# Substitutions in a nanobody against a UPF0033 domain protein

The target is a UPF0033 domain-containing protein from Oceanospirillaceae: MTSSLCHHPSPGLYSSPKTHKASVVSVQQEDKILDMTGVACPMPLLKTKLTLKGLDAGQILKVIATDSGSWRDIPKFVGNSSHRLVEQREDAGEYLFWIERGEG

The starting nanobody, numbered sequentially along its chain, is: QVQLVESGGGLVRTGGSLRLSCAASGSGASISLAKWYRQAPGLQREWIATITFTGRTKYASSVEGRFTGSRENEETVYLYLNNLEPEDTAVYYCEVFIQAEGRSYWGQGTQVTVSS

This is the structural model for those sequences.
Amino acid sequence: MTSSLCHHPSPGLYSSPKTHKASVVSVQQEDKILDMTGVACPMPLLKTKLTLKGLDAGQILKVIATDSGSWRDIPKFVGNSSHRLVEQREDAGEYLFWIERGEG
Amino acid sequence: QVQLVESGGGLVRTGGSLRLSCAASGSGASISLAKWYRQAPGLQREWIATITFTGRTKYASSVEGRFTGSRENEETVYLYLNNLEPEDTAVYYCEVFIQAEGRSYWGQGTQVTVSS
């Protein structure tokens, strides 16, 4: 089992530009949502890996996590894979990731 | 480290066409997601197109059918503007997510002016 070490990364996360109601500032279309809120490490990462294996290339998985270790672990996993992280955000204690399934 | 350059704007008559370019450079400059926005004077910035890493596209209804986004390679995306109208006059921006940096970058914008 290649598990990432769970630790408490700094909460100083990237913040998105202010969102206005007048028009959509950022539009993401995910094909599947994986809700890992309230779930401790390592499960958000493990479920992300498993769920991506079930998707077709080009499909986008949205992952929602609250475990602070996920902010670094999920992008690290994706960066070492054929998948591509297409966006990440932190919003009100939730960590959001959009991952495009690679072809490998 | 990563620098983003938009280009291709200019003055064009109604009905004309332009090709905007958004190019990333520097170490690790591989565009995961590109988004195109525009901002007319006095208005809020408006999303108009998204281009994914594999080249899937999505458009705002105001431009669908007239604008086409495409990916040239990992560092460069285009937005083709066709059948331009004076209401398309704006500064056009690209925002790109760079996976190696874990963050987005914005270009400085390129002006598109459509005359009657």

All structures and binding effects here are inferred by computation, not observed in experiments.

1. The Ser30Asn/Lys35His mutant is predicted to bind less well than the parent sequence, here the starting nanobody. In the parent's CDR1, Ser30 hydrogen-bonds to target Arg84 and Lys35 forms a salt bridge with target Glu87. The mutant has no reliable pose. Histidine, shorter and mostly uncharged, probably cannot keep that bridge, though either substitution could be responsible.

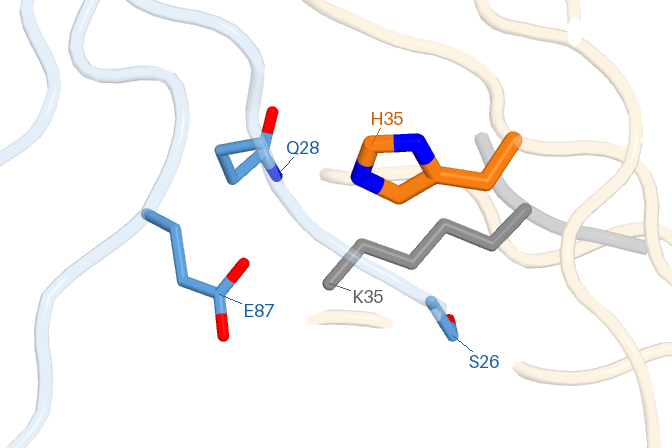
Lys35His near target Ser26, Gln28 and Glu87, with the old side chain gray, the new one orange and target residues blue. Dashes in these pictures mark polar contacts in a single prediction; the description keeps to bonds found in a majority of the models.

2. Once Ser30Asp and Ser32Arg are made, the predicted interaction is undermined. The binder's Ser32 normally lies against target Arg84 and Val86, hydrogen-bonding to Arg84 and the Leu85 backbone. The mutant cannot be placed with confidence, but arginine would plausibly crowd this spot and repel Arg84.

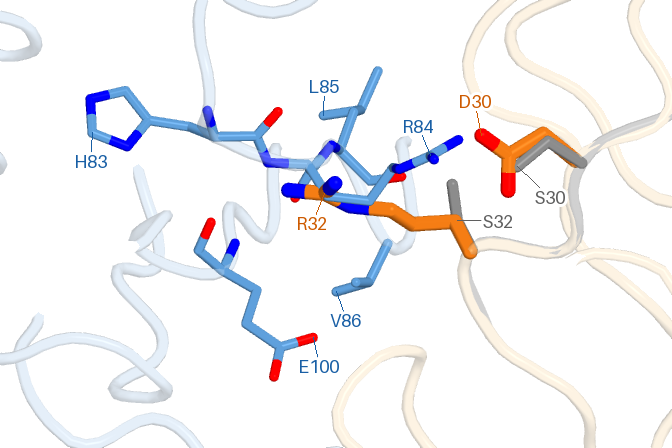
Ser30Asp and Ser32Arg laid onto the parent's pose, near target Arg84, Leu85 and Val86.

3. Relative to the parent sequence, Arg56Gly makes a poorer predicted binder. This CDR2 arginine forms a salt bridge with target Asp31 and a hydrogen bond to the backbone of target Gly58. Glycine has no side chain to supply either, which may explain why the pose becomes uncertain.

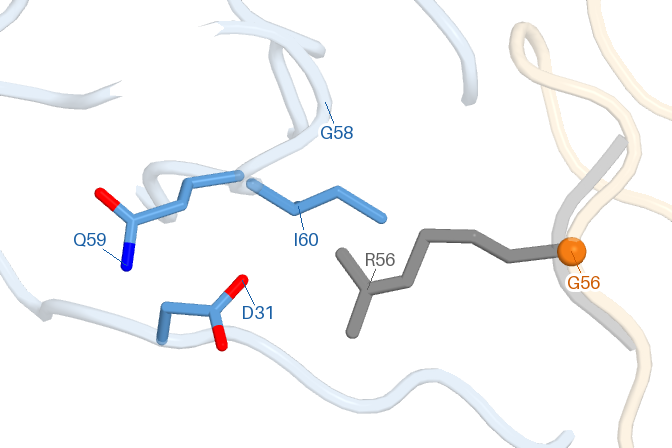
Arg56Gly laid onto the parent's pose, near target Asp31, Gly58 and Ile60.

4. With Ser32Lys and Arg56Asn, computed affinity goes down. No dependable pose emerges, and both substitutions are suspect: lysine brings a long, positive side chain next to target Arg84, while neutral asparagine cannot form a salt bridge with target Asp31.

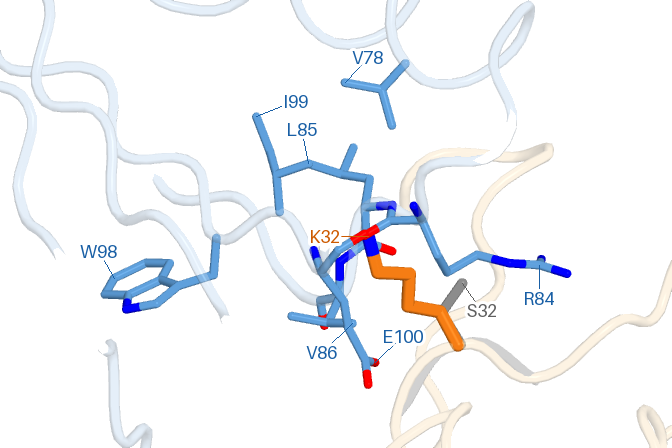
Ser32Lys laid onto the parent's pose, near target Arg84, Leu85 and Val86.

5. After Ser30Asn and Phe53Trp, the binder is expected to gain affinity. Asn30 keeps a hydrogen bond to target Arg84 and adds another through its backbone. In CDR2, Trp53 rests on Arg84 and makes a backbone hydrogen bond to target Glu100, as phenylalanine did. Its broader ring may cover the arginine better, but the two effects cannot be separated. This mutant becomes the parent sequence.

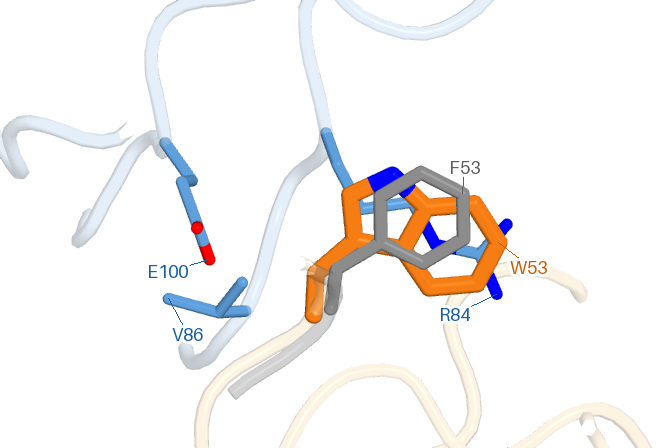
Phe53Trp beside target Arg84, Val86 and Glu100.

6. Judged against the new parent, the Leu33Met/Trp53Leu mutant has a far looser predicted hold. Leu33, in CDR1, ordinarily touches target Val86, and methionine is similarly hydrophobic. Leucine at 53, however, removes the flat aromatic face that lay on target Arg84. That seems the likelier cause, although the pose is too uncertain to confirm it.

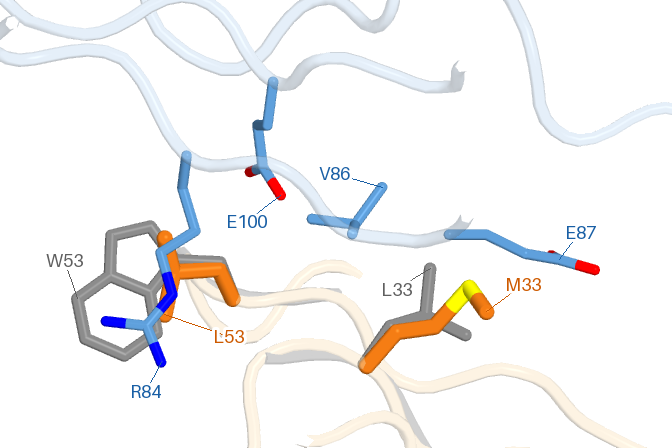
Leu33Met and Trp53Leu laid onto the parent's pose, near target Arg84, Val86 and Glu100.

7. The Leu33Met/Thr50Leu mutant outperforms the parent sequence in predicted binding. Met33 maintains the contact with target Val86. In CDR2, Leu50 still packs against target Gln29 but gives up threonine's hydrogen bond to it, and the binder's Lys35 now bonds to Gln29 instead. Neither substitution can be credited alone, but methionine's acceptability here casts further suspicion on Trp53Leu in mutant 6. Both substitutions are carried forward.

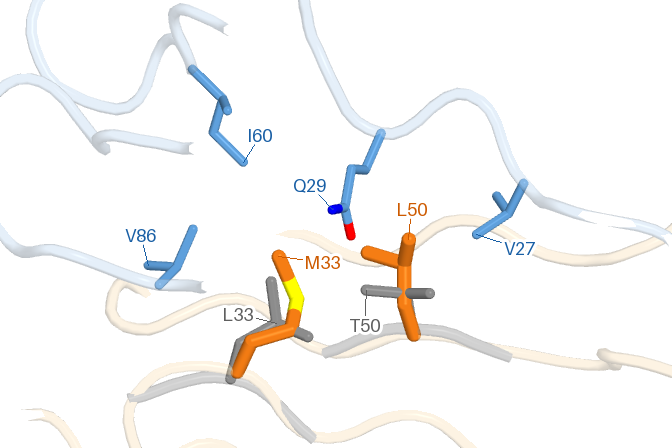
Leu33Met and Thr50Leu near target Val27, Gln29, Ile60 and Val86.

8. Once Asn30Asp is made, the modelled interaction is strengthened. Aspartate keeps the backbone hydrogen bond to target Arg84 and turns the side-chain bond into a salt bridge, while the binder's Trp53 gains packing against target His83 and Glu100. Because the side chain hardly changes size, charge pairing is the likely explanation. It also suggests that Ser32Arg was the liability in mutant 2. Asp30 joins the parent sequence.

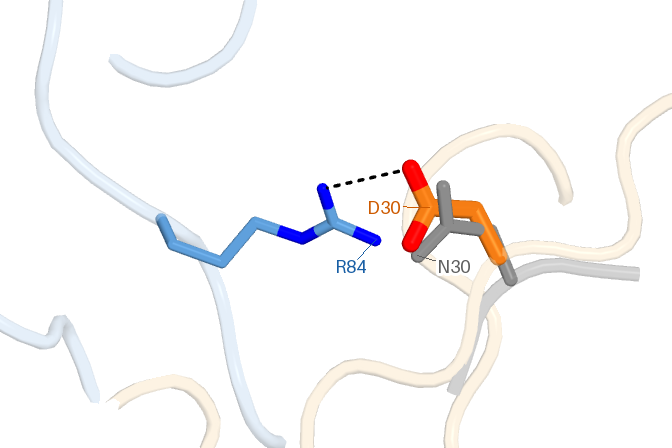
Asn30Asp beside target Arg84.

9. Relative to the parent, Trp53Asn with Arg56Tyr makes a much poorer predicted binder. The mutant finds no convincing pose. Asparagine is probably too small to replace tryptophan across target His83, Arg84 and Glu100, and tyrosine offers no positive charge to target Asp31.

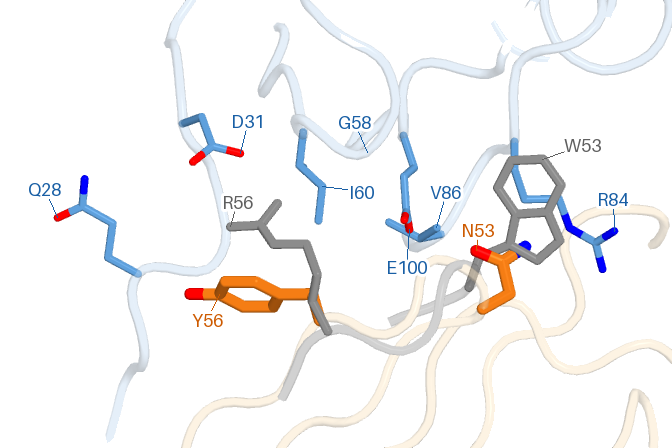
Trp53Asn and Arg56Tyr laid onto the parent's pose, near target Asp31, Gly58, Arg84 and Glu100.

10. With Ser32Lys and Arg56Leu, computed affinity drops sharply. The nanobody adopts a different pose, in which Lys32 pairs with target Asp35 and Leu56 only grazes target Thr66. The new salt bridge apparently cannot repay the loss of serine's fit against target Arg84, Leu85 and Val86 and arginine's link to target Asp31.

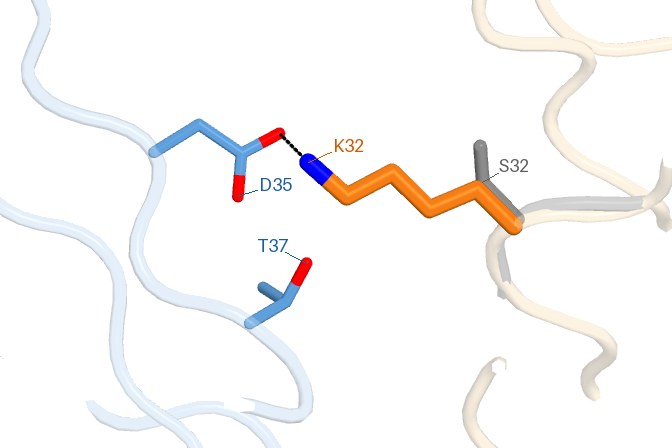
Ser32Lys near target Asp35 and Thr37, with the old binder laid onto the new pose.

11. After Thr54Lys and Gly102Leu, the binder is expected to show a gain in affinity. In CDR2, Lys54 retains the backbone hydrogen bond to target Glu100 but loses threonine's side-chain bond and packing there. In CDR3, where glycine merely brushed target Gln88, Leu102 packs against both Gln88 and target Pro75. That added nonpolar contact is a plausible source of the gain, though lysine may contribute. Both enter the parent sequence.

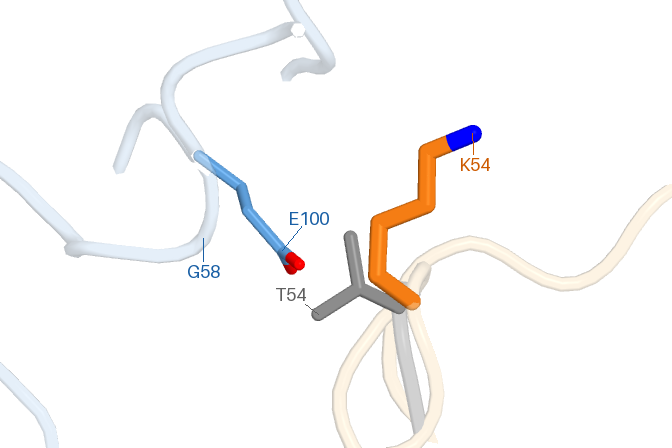
Thr54Lys near target Gly58 and Glu100.

12. Judged against this parent, the Asp30Asn/Phe97Val mutant's predicted hold is far looser. Phe97, in CDR3, spans the target strand from Leu85 to Gln88, a stretch valine is unlikely to cover. Asn30 forfeits the salt bridge to target Arg84, but earlier parents docked with it, so losing the ring more probably explains why no trustworthy pose remains.

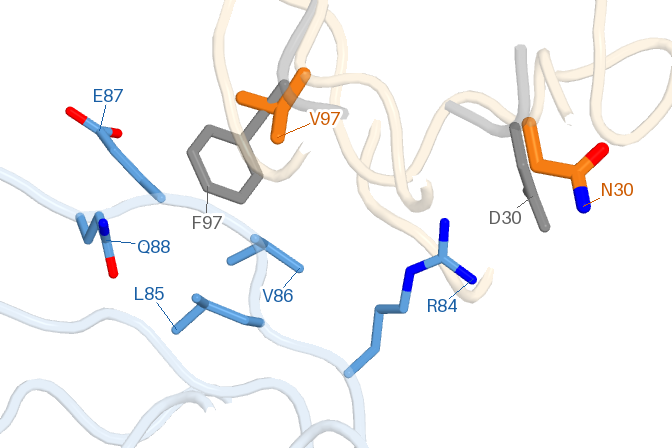
Asp30Asn and Phe97Val laid onto the parent's pose, along target Arg84 to Gln88.

13. The Asp30Ser/Leu102Gly mutant underperforms the parent sequence in predicted binding. Ser30 still hydrogen-bonds to target Arg84 through both backbone and side chain, but the salt bridge is gone. The binder's Gly102 loses target Pro75 and scarcely reaches Gln88. Either loss, or both, could account for the decline.

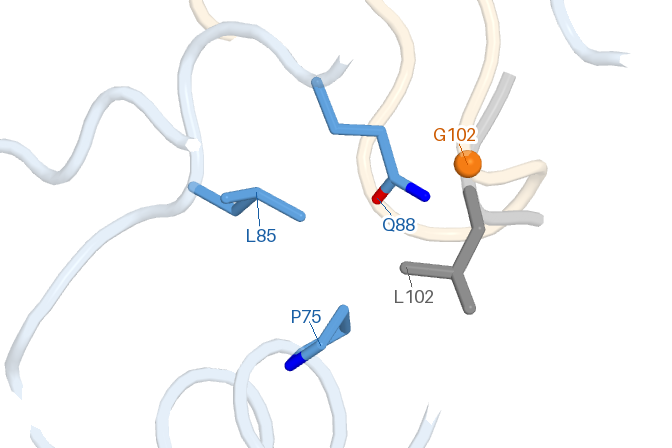
Leu102Gly near target Pro75, Leu85 and Gln88.

14. Once Tyr59His is made, the predicted interaction stays about as strong as the parent's. Neither side chain makes a persistent target contact from this CDR2 position, so little change is unsurprising. The parent keeps Tyr59.

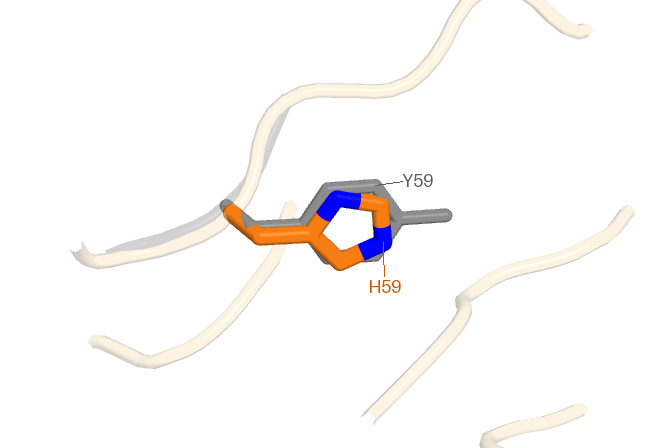
Tyr59His, with no target residue close enough to be drawn.

15. Relative to the parent sequence, Trp53Arg makes a far poorer predicted binder. This substitution isolates position 53, and it leaves the pose unresolved. Arginine might seem a good partner for target Glu100, but it probably sacrifices the ring's packing on target His83 and Arg84 while setting a positive charge against Arg84.

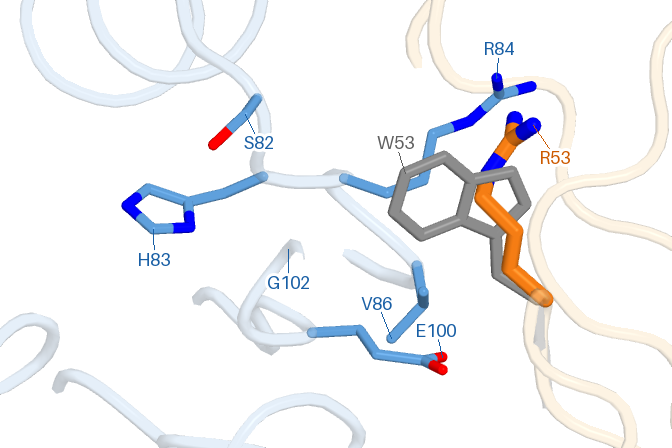
Trp53Arg laid onto the parent's pose, near target His83, Arg84 and Glu100.

16. With Met33Ser and Trp53Phe, computed affinity falls steeply. Ser33 still touches target Val86 and adds a hydrogen bond to its backbone, but Phe53 keeps only the packing on target Arg84, losing His83 and Glu100. Elsewhere in the binder, Asp30 loses its backbone bond to Arg84, Ser32 its packing on Val86, and Lys35 its bond to target Gln29. New contacts from binder Lys54 to target Glu103 and binder Lys58 to Gln29 do not compensate. Shrinking both side chains appears to loosen the surrounding interface.

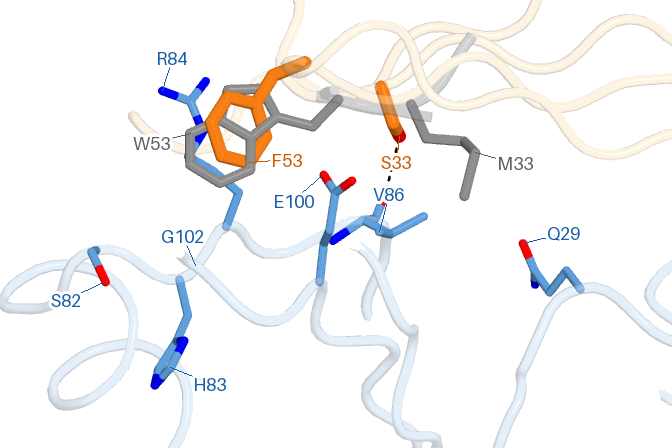
Met33Ser and Trp53Phe near target Gln29, His83, Arg84, Val86 and Glu100.

17. After Lys35Ser, the binder is expected to suffer a large loss in affinity. Lysine links target Gln29 and Glu87 through a hydrogen bond and a salt bridge, whereas serine makes no lasting target contact. The pose shifts, and binder Lys58 loses its hydrogen bond to the backbone of target Gln28. Length and charge both seem to matter here, which points to Lys35His as the trouble in mutant 1.

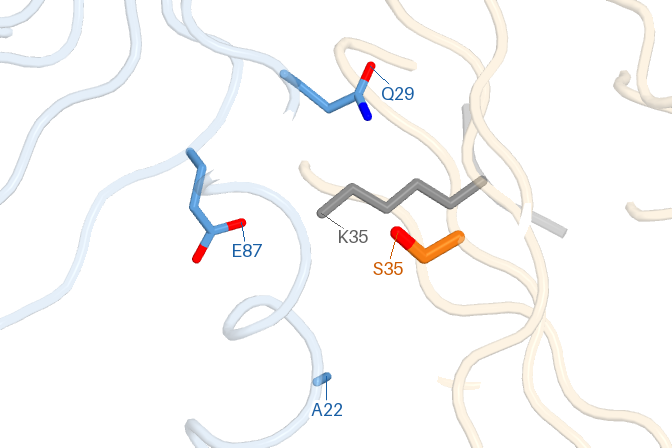
Lys35Ser near target Ala22, Gln29 and Glu87.

The best design overall is mutant 11, which has a confidently modelled interface and is predicted to bind far better than the starting nanobody. It carries Ser30Asp, Leu33Met, Thr50Leu, Phe53Trp, Thr54Lys and Gly102Leu: QVQLVESGGGLVRTGGSLRLSCAASGSGADISMAKWYRQAPGLQREWIALITWKGRTKYASSVEGRFTGSRENEETVYLYLNNLEPEDTAVYYCEVFIQAELRSYWGQGTQVTVSS

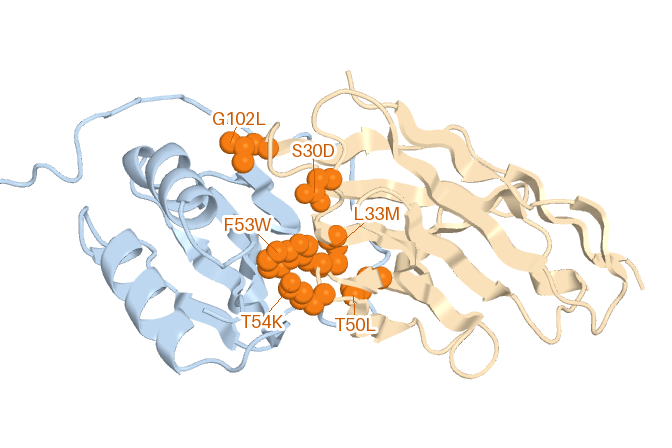
The final complex, with the target pale blue, the binder pale orange and side chains that differ from the start shown as orange spheres.

The predictions favor a binder that covers the target strand from Arg84 to Gln88. Around target Arg84, they favor a negative aspartate at binder position 30, a small hydrogen-bonding serine at 32 and a broad tryptophan at 53. Along the strand, the favored design has methionine at 33 against Val86, an aromatic Phe97, Gln99 bonding to the Leu85 backbone, and a nonpolar Leu102 reaching target Pro75 and Gln88. Long, positive side chains suit binder positions 35 and 56, where they meet target Glu87 and Asp31 respectively.

The predictions argue against removing either of those positive charges or replacing Trp53 with arginine. Mutants with a large basic residue at 32, or a smaller side chain in place of Trp53 or Phe97, also fare poorly, although each carries a second substitution.